Interviewer: We start with a 70-residue minibinder against a DUF1048 domain-containing protein from Nocardia wallacei.

Target: MGIRDIVEGKREWRAHMARVKSLPSDYQIVYQEMQKYFFKVGPVELADGSLLSGVVDFFEEGVADGKGVMELIGDDVAAFCDDLIKDSPTYADIYQAAAREATPGTK

Starting binder: QNLSLKERVKILISIIISIVGGTDELEEILRAIEEEDDDDDDDDAQYLLLILANYVGENYPEVYPLFAQF

This is the structural model for those sequences.
């Protein structure tokens, strides 16, 4: 996303967070834990917005099914997050790959 | 008392600028966080943190680990 779009992106983010705030409180607590986890890990999927919006879509389905959040995702939030992003490189992975290209040699 | 999310993001941006230098994009993000209304909830500050993380991850991934300590 270009920096030029900051003001317009705030409106989209507020709409996204309004969906989160409409969830039951147990879902909201877990969403915040997941968001913090993804910011720290830095999966590249985070950048296009589909990761976080997909989490809210999934949570809304669980609410519609009458499930509690731990019934939906299990009792290990970090393990669930790891599974969601298992096929996505992180920004650290990209940096390490670039560093190896700059100093190729260990075989 | 802990610092607000807005203040923590401002500090993080400042640290990043000190490491990689001020770019037009980082300065634009800094201006945007400085203009935030202190009475608003954290949503706008979280958005600016997301934008900062995306920019740093794409352009300066070597400093992305700073977000792990945030």
């Amino acid at each position: 996303m270009g920096i030029r779009d900051i003001v317009e992106g705030k409106r989209e983010w507020r709409a996204h967070m309004a969906r989160v705030k409409s969830l039951p409180s147990d879902y909201q607590i877990v969403y915040q834990e997941m968001q913090k986890y993804f910011f720290k890990v830095g999966p590249v999927e985070l950048a296009d917005g589909s990761l976080l919006s997909g989490v809210v879509d999934f949570f809304e389905e669980g609410v519609a099914d009458g499930k509690g959040v731990m019934e939906l995702i299990g009792d290990d939030v970090a393990a669930f997050c790891d599974d969601l992003i298992k096929d996505s490189p992180t920004y650290a992975d990209i940096y390490q790959a670039a560093a190896r290209e700059a100093t190729p040699g260990t075989k | 008392q802990n610092l607000s999310l807005k203040e923590r993001v401002k500090i993080l941006i400042s640290i990043i600028i000190s490491i990689v230098g001020g770019t037009d994009e980082l300065e634009e993000i800094l201006r945007a966080i400085e203009e935030e209304d202190d009475d608003d909830d954290d949503d706008d500050a979280q958005y600016l943190l997301l934008i900062l993380a995306n920019y740093v991850g794409e352009n300066y991934p070597e400093v992305y680990p700073l977000f792990a300590q945030f």

How does it sit?

Designer: The structures and effects on binding here are computed estimates, not measurements. The binder leans mainly on its third helix. There, Tyr47 lies against target Ile6, Gly9, Lys10 and Trp13, and Leu50 against target Trp13, Phe39 and Leu46. The binder's acidic Glu36, Asp41, Asp43 and Asp44 form salt bridges with target Lys10, Arg14 and Lys21. Helix 2 meets target Ile3, while Tyr64 in helix 4 hydrogen-bonds to the backbone of target Phe39.

Interviewer: What do the binder swaps Glu28Met, Tyr47Phe and Leu48Lys do?

Designer: The modelled interaction gets weaker, so the start remains the current lead. Phe47 keeps the tyrosine's neighbours, and position 28 shifts from target Ile3 to Ile6. Leu48 rested against target Lys10, where lysine now brings two positive charges together, a plausible cause.

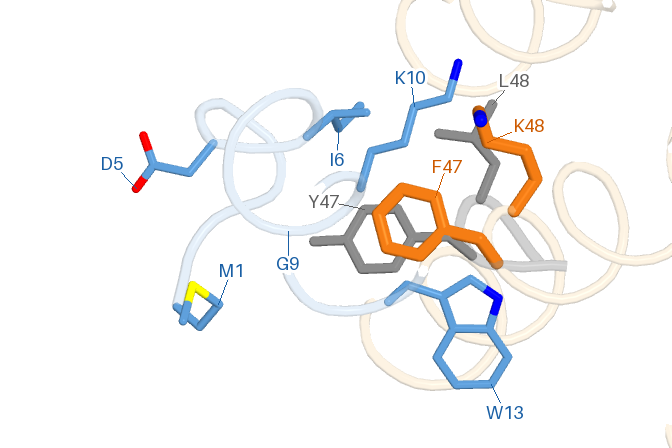
Tyr47Phe and Leu48Lys near target Ile6, Lys10 and Trp13, with old side chains gray, new ones orange and target residues blue. In every panel, a dashed line is a polar contact in that particular model; the text follows the consensus of the predictions, so the two can differ.

Interviewer: And Ala53Ile with Glu58Gln?

Designer: That is a better predicted binder and becomes the current lead. Both helix 3 positions only grazed the target before. Now Ile53 reaches target Phe39 and Gln58 lies against target Tyr91. Covering these aromatic rings probably helps, though either swap could be responsible.

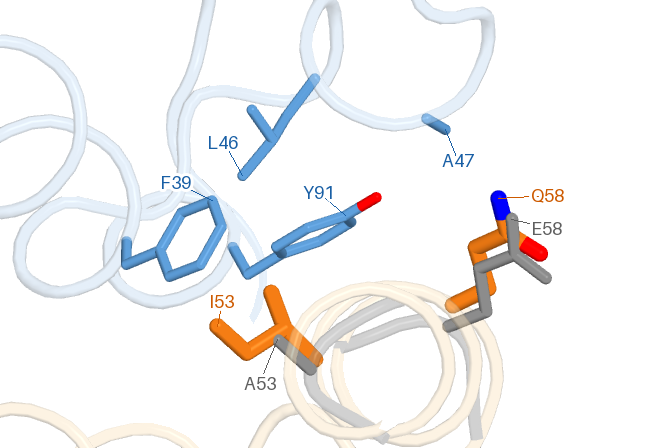
Ala53Ile and Glu58Gln with target Phe39 and Tyr91.

Interviewer: What about Glu25Lys and Ile53Phe?

Designer: Predicted binding is weaker. Position 25, in helix 2, moves from target Ile3 to Met1, while Phe53 still meets target Phe39. The larger ring may fit less well, but the contacts don't settle it.

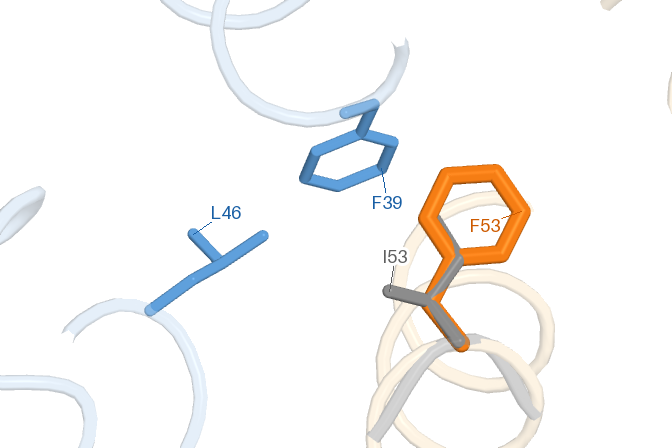
Ile53Phe beside target Phe39 and Leu46.

Interviewer: How does Asp44Tyr with Asn54Phe fare?

Designer: It is a poorer predicted binder. Tyr44 stays against target Lys10 but gives up the salt bridge to target Arg14. Phe54 keeps touching target Ala47, while Gln58 leaves target Tyr91. These losses seem to outweigh new hydrogen bonds elsewhere.

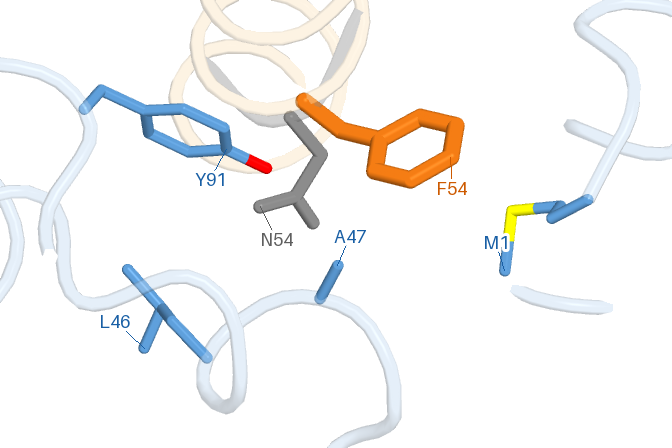
Asn54Phe with target Leu46, Ala47 and Tyr91.

Interviewer: Take Glu28Ala, Asp41Gly and Ile51Leu.

Designer: Predicted binding is about the same, so the lead stays. Ala28 largely withdraws from target Ile6, and Gly41 drops the loop's salt bridge to target Lys21. Leu51 keeps target Ile6 and adds Met1, which may compensate along with new packing from helix 2.

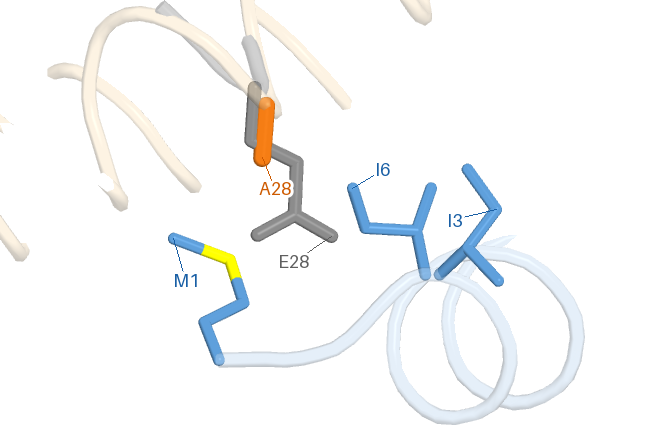
Glu28Ala near target Met1, Ile3 and Ile6.

Interviewer: What happens with Leu49Tyr, Glu62Phe and Phe67Asp?

Designer: The modelled interaction hardly changes, and the swaps are dropped. Tyr49 and Phe62 meet target Phe39 and Tyr95 respectively, as their predecessors did, and position 67 stays peripheral. The added rings find no new partners.

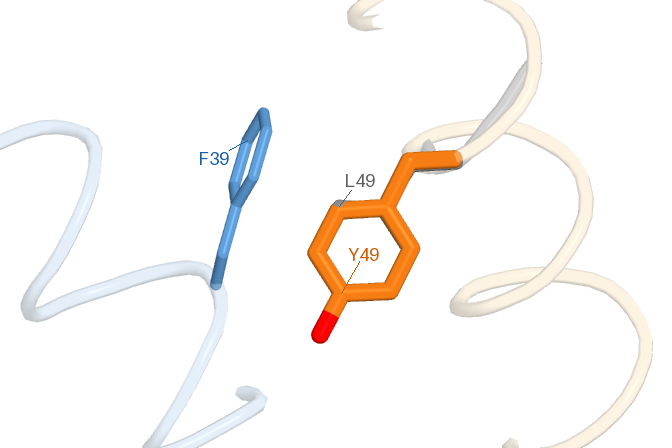
Leu49Tyr beside target Phe39.

Interviewer: And Leu50Thr, Pro61Ala and Ala68Val?

Designer: They weaken predicted binding. The shorter, polar Thr50 retains target Trp13 and Phe39 but no longer reaches target Leu46. In helix 4, Ala61 keeps target Tyr95, while Val68 slips from target Lys40. An underfilled hydrophobic patch may be the problem.

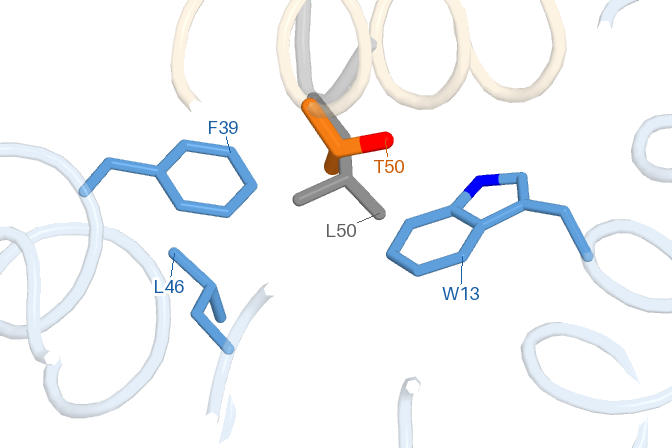
Leu50Thr among target Trp13, Phe39 and Leu46.

Interviewer: What of Gln46Phe with Leu50Ala?

Designer: This variant is a far poorer predicted binder. Gln46 touched target Trp13 and hydrogen-bonded to target Gln35, whereas Phe46 meets only target Phe39. Ala50 loses target Trp13 and Leu46. Uncovering the tryptophan from both positions probably contributes to the large drop.

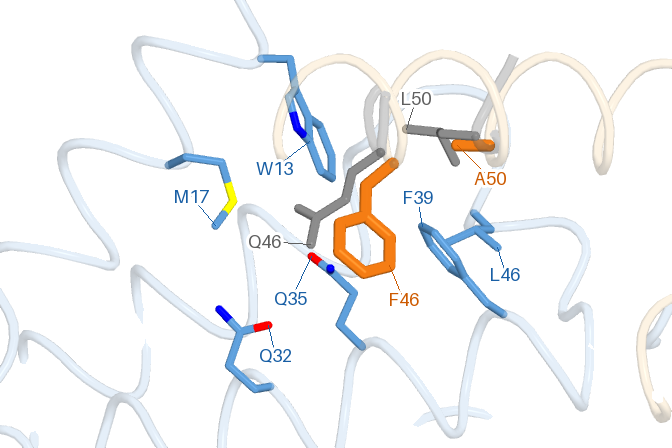
Gln46Phe and Leu50Ala with target Trp13, Gln35, Phe39 and Leu46.

Interviewer: How about Leu50Val and Tyr64Thr?

Designer: The modelled interaction gets weaker. Valine is hydrophobic, but it too falls short of target Leu46. Thr64 keeps only target Tyr91, losing the tyrosine's hydrogen bonds to the backbone of target Phe39 and Gly42, and its packing nearby. Reach may matter at both positions.

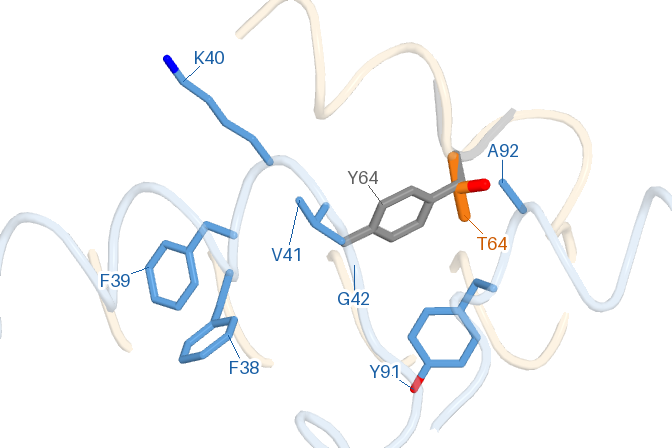
Tyr64Thr with target Phe39, Val41, Gly42 and Tyr91.

Interviewer: What do Glu25Pro and Asp41Pro do?

Designer: Predicted binding stays roughly level, and the lead is unchanged. Pro25 leaves target Ile3, and Pro41 cannot pair with target Lys21. That bridge again looks dispensable, perhaps because binder Asp43 can pair with the same lysine.

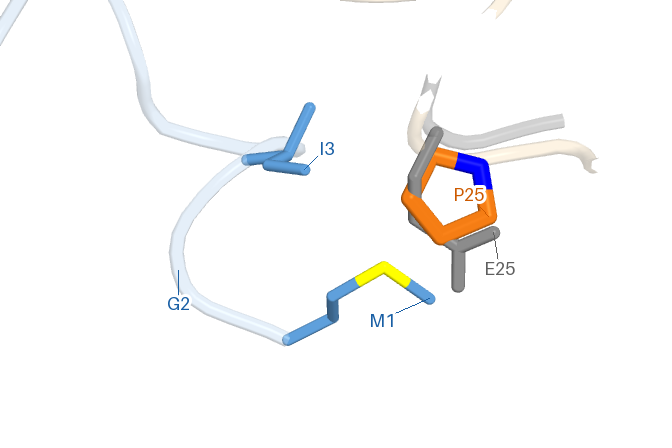
Glu25Pro near target Met1, Gly2 and Ile3.

Interviewer: And Ile53Lys with Glu62His?

Designer: The result is a poorer predicted binder. Lys53 exchanges packing against target Phe39 for a hydrogen bond to its backbone, and His62 only skims target Tyr95. Among other losses, Leu50 leaves target Trp13. A charged group may be a poor substitute for nonpolar cover here.

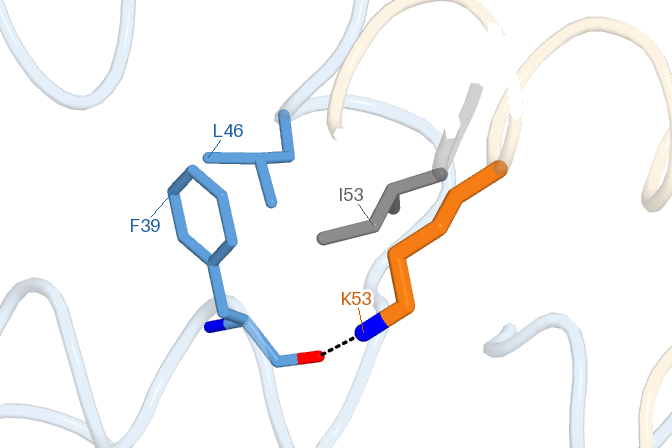
Ile53Lys beside target Phe39 and Leu46.

Interviewer: Consider Glu28Ser, Ile51Val and Glu62Lys.

Designer: There is little change in predicted binding, so none is kept. Ser28 loosens from target Ile6, and position 51 trades that residue for target Met1. Lys62 still lies against target Tyr95, suggesting that this contact doesn't depend on a negative charge.

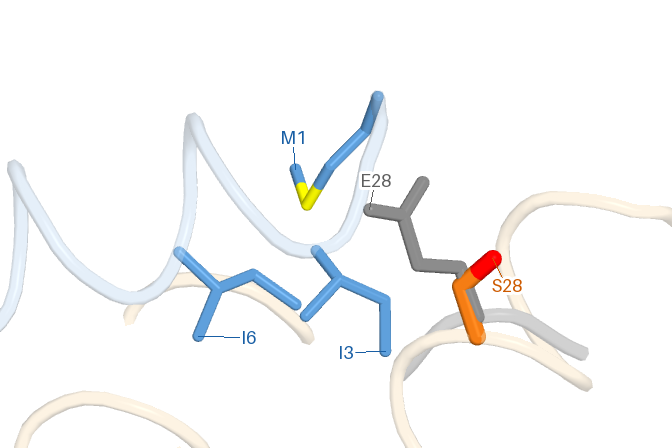
Glu28Ser near target Met1, Ile3 and Ile6.

Interviewer: What about Tyr47Phe with Ile51Glu?

Designer: The modelled interaction is about as strong, and the lead stands. Phe47 keeps target Gly9, Lys10 and Trp13 and picks up target Ile6, which Glu51 abandons. The hydroxyl at 47 appears unnecessary, which casts more suspicion on Leu48Lys in the earlier variant.

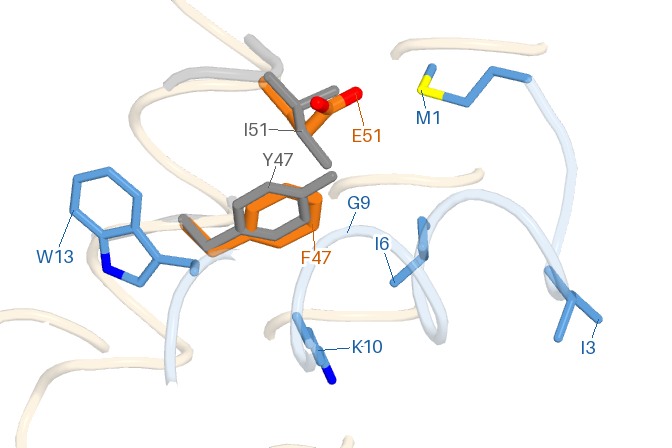
Tyr47Phe and Ile51Glu with target Met1, Ile6, Lys10 and Trp13.

Interviewer: How do Glu25Arg and Asn54Ile fare?

Designer: Predicted binding is stronger, making this the current lead. Where glutamate touched target Ile3, Arg25 forms a salt bridge with target Asp5. Ile54 replaces a polar amide against the nonpolar target Ala47, and binder Ala32 gains target Ile6. Both swaps make chemical sense, but their shares can't be separated.

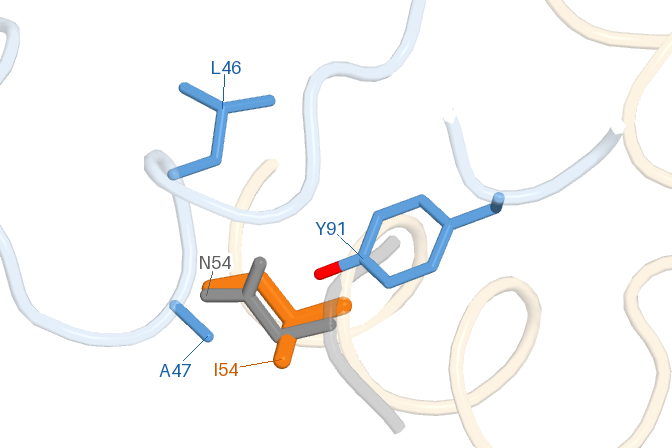
Asn54Ile with target Leu46, Ala47 and Tyr91.

Interviewer: And Gln1Ser, Val63Leu and Ala68His?

Designer: The modelled interaction gets stronger, and all three carry forward. His68 settles against target Lys40, which alanine only brushed in the previous lead. That added surface may help. Positions 1 and 63 have no lasting target contact before or after, though indirect effects are possible.

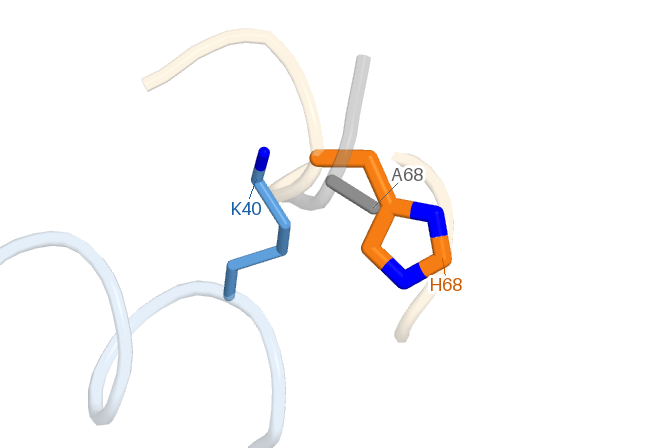
Ala68His beside target Lys40.

Interviewer: What happens with Arg25Gln, Leu50Arg and Pro61Ala?

Designer: They make a poorer predicted binder. Gln25 touches target Met1 instead of pairing with target Asp5, while Ala61 keeps the proline's partners. Arg50 retains target Trp13 and Phe39 and hydrogen-bonds to the backbone of target Leu46, but brings charge into a hydrophobic patch. That or the lost bridge could explain it.

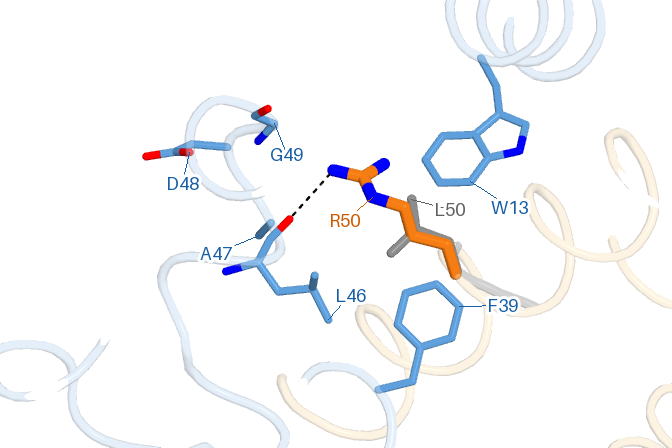
Leu50Arg among target Trp13, Phe39 and Leu46.

Interviewer: What about Glu62His and Gln69Asn?

Designer: Predicted binding is essentially unchanged, and neither is kept. His62 rests against target Tyr95 as glutamate did, and position 69, in the binder's tail, stays off the interface.

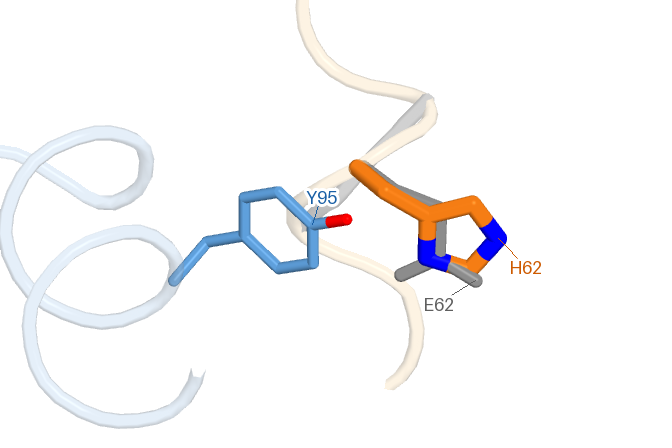
Glu62His beside target Tyr95.

Interviewer: Which design comes out best overall?

Designer: The one carrying Gln1Ser, Glu25Arg, Ala53Ile, Asn54Ile, Glu58Gln, Val63Leu and Ala68His. It is a far better predicted binder than the start, with a confidently modelled interface.

Its sequence: SNLSLKERVKILISIIISIVGGTDRLEEILRAIEEEDDDDDDDDAQYLLLILIIYVGQNYPELYPLFHQF

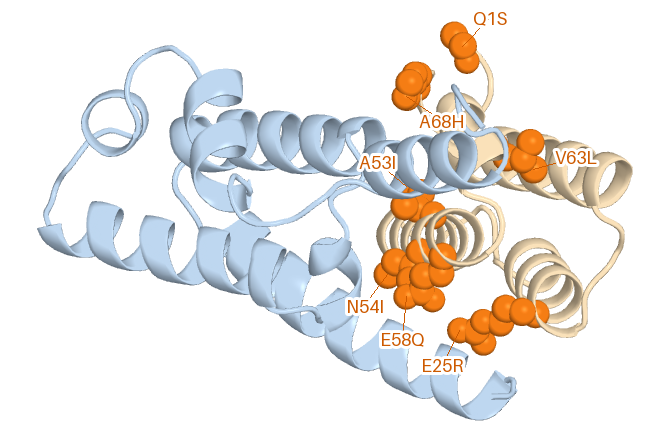
The final complex, with the target pale blue, the binder pale orange and side chains that differ from the start as orange spheres.

Interviewer: So what does this target want from a binder?

Designer: The swaps came in groups, so each position's preference is an inference. The predictions favor a hydrophobic face on helix 3: Leu50 against target Trp13 and Phe39, isoleucines at 53 and 54 against target Phe39 and Ala47, and an aromatic ring at 47. Around it, they favor acids such as Asp44 facing the target's basic residues, Arg25 facing target Asp5, Gln46 beside target Trp13, Gln58 on target Tyr91, Tyr64 reaching the target backbone, and His68 on target Lys40. Binder positions 28, 41, 51 and 62 look tolerant.

They disfavor shrinking or charging Leu50, putting phenylalanine or lysine at 53, shortening Tyr64, removing the acid at 44, and placing a positive charge beside target Lys10.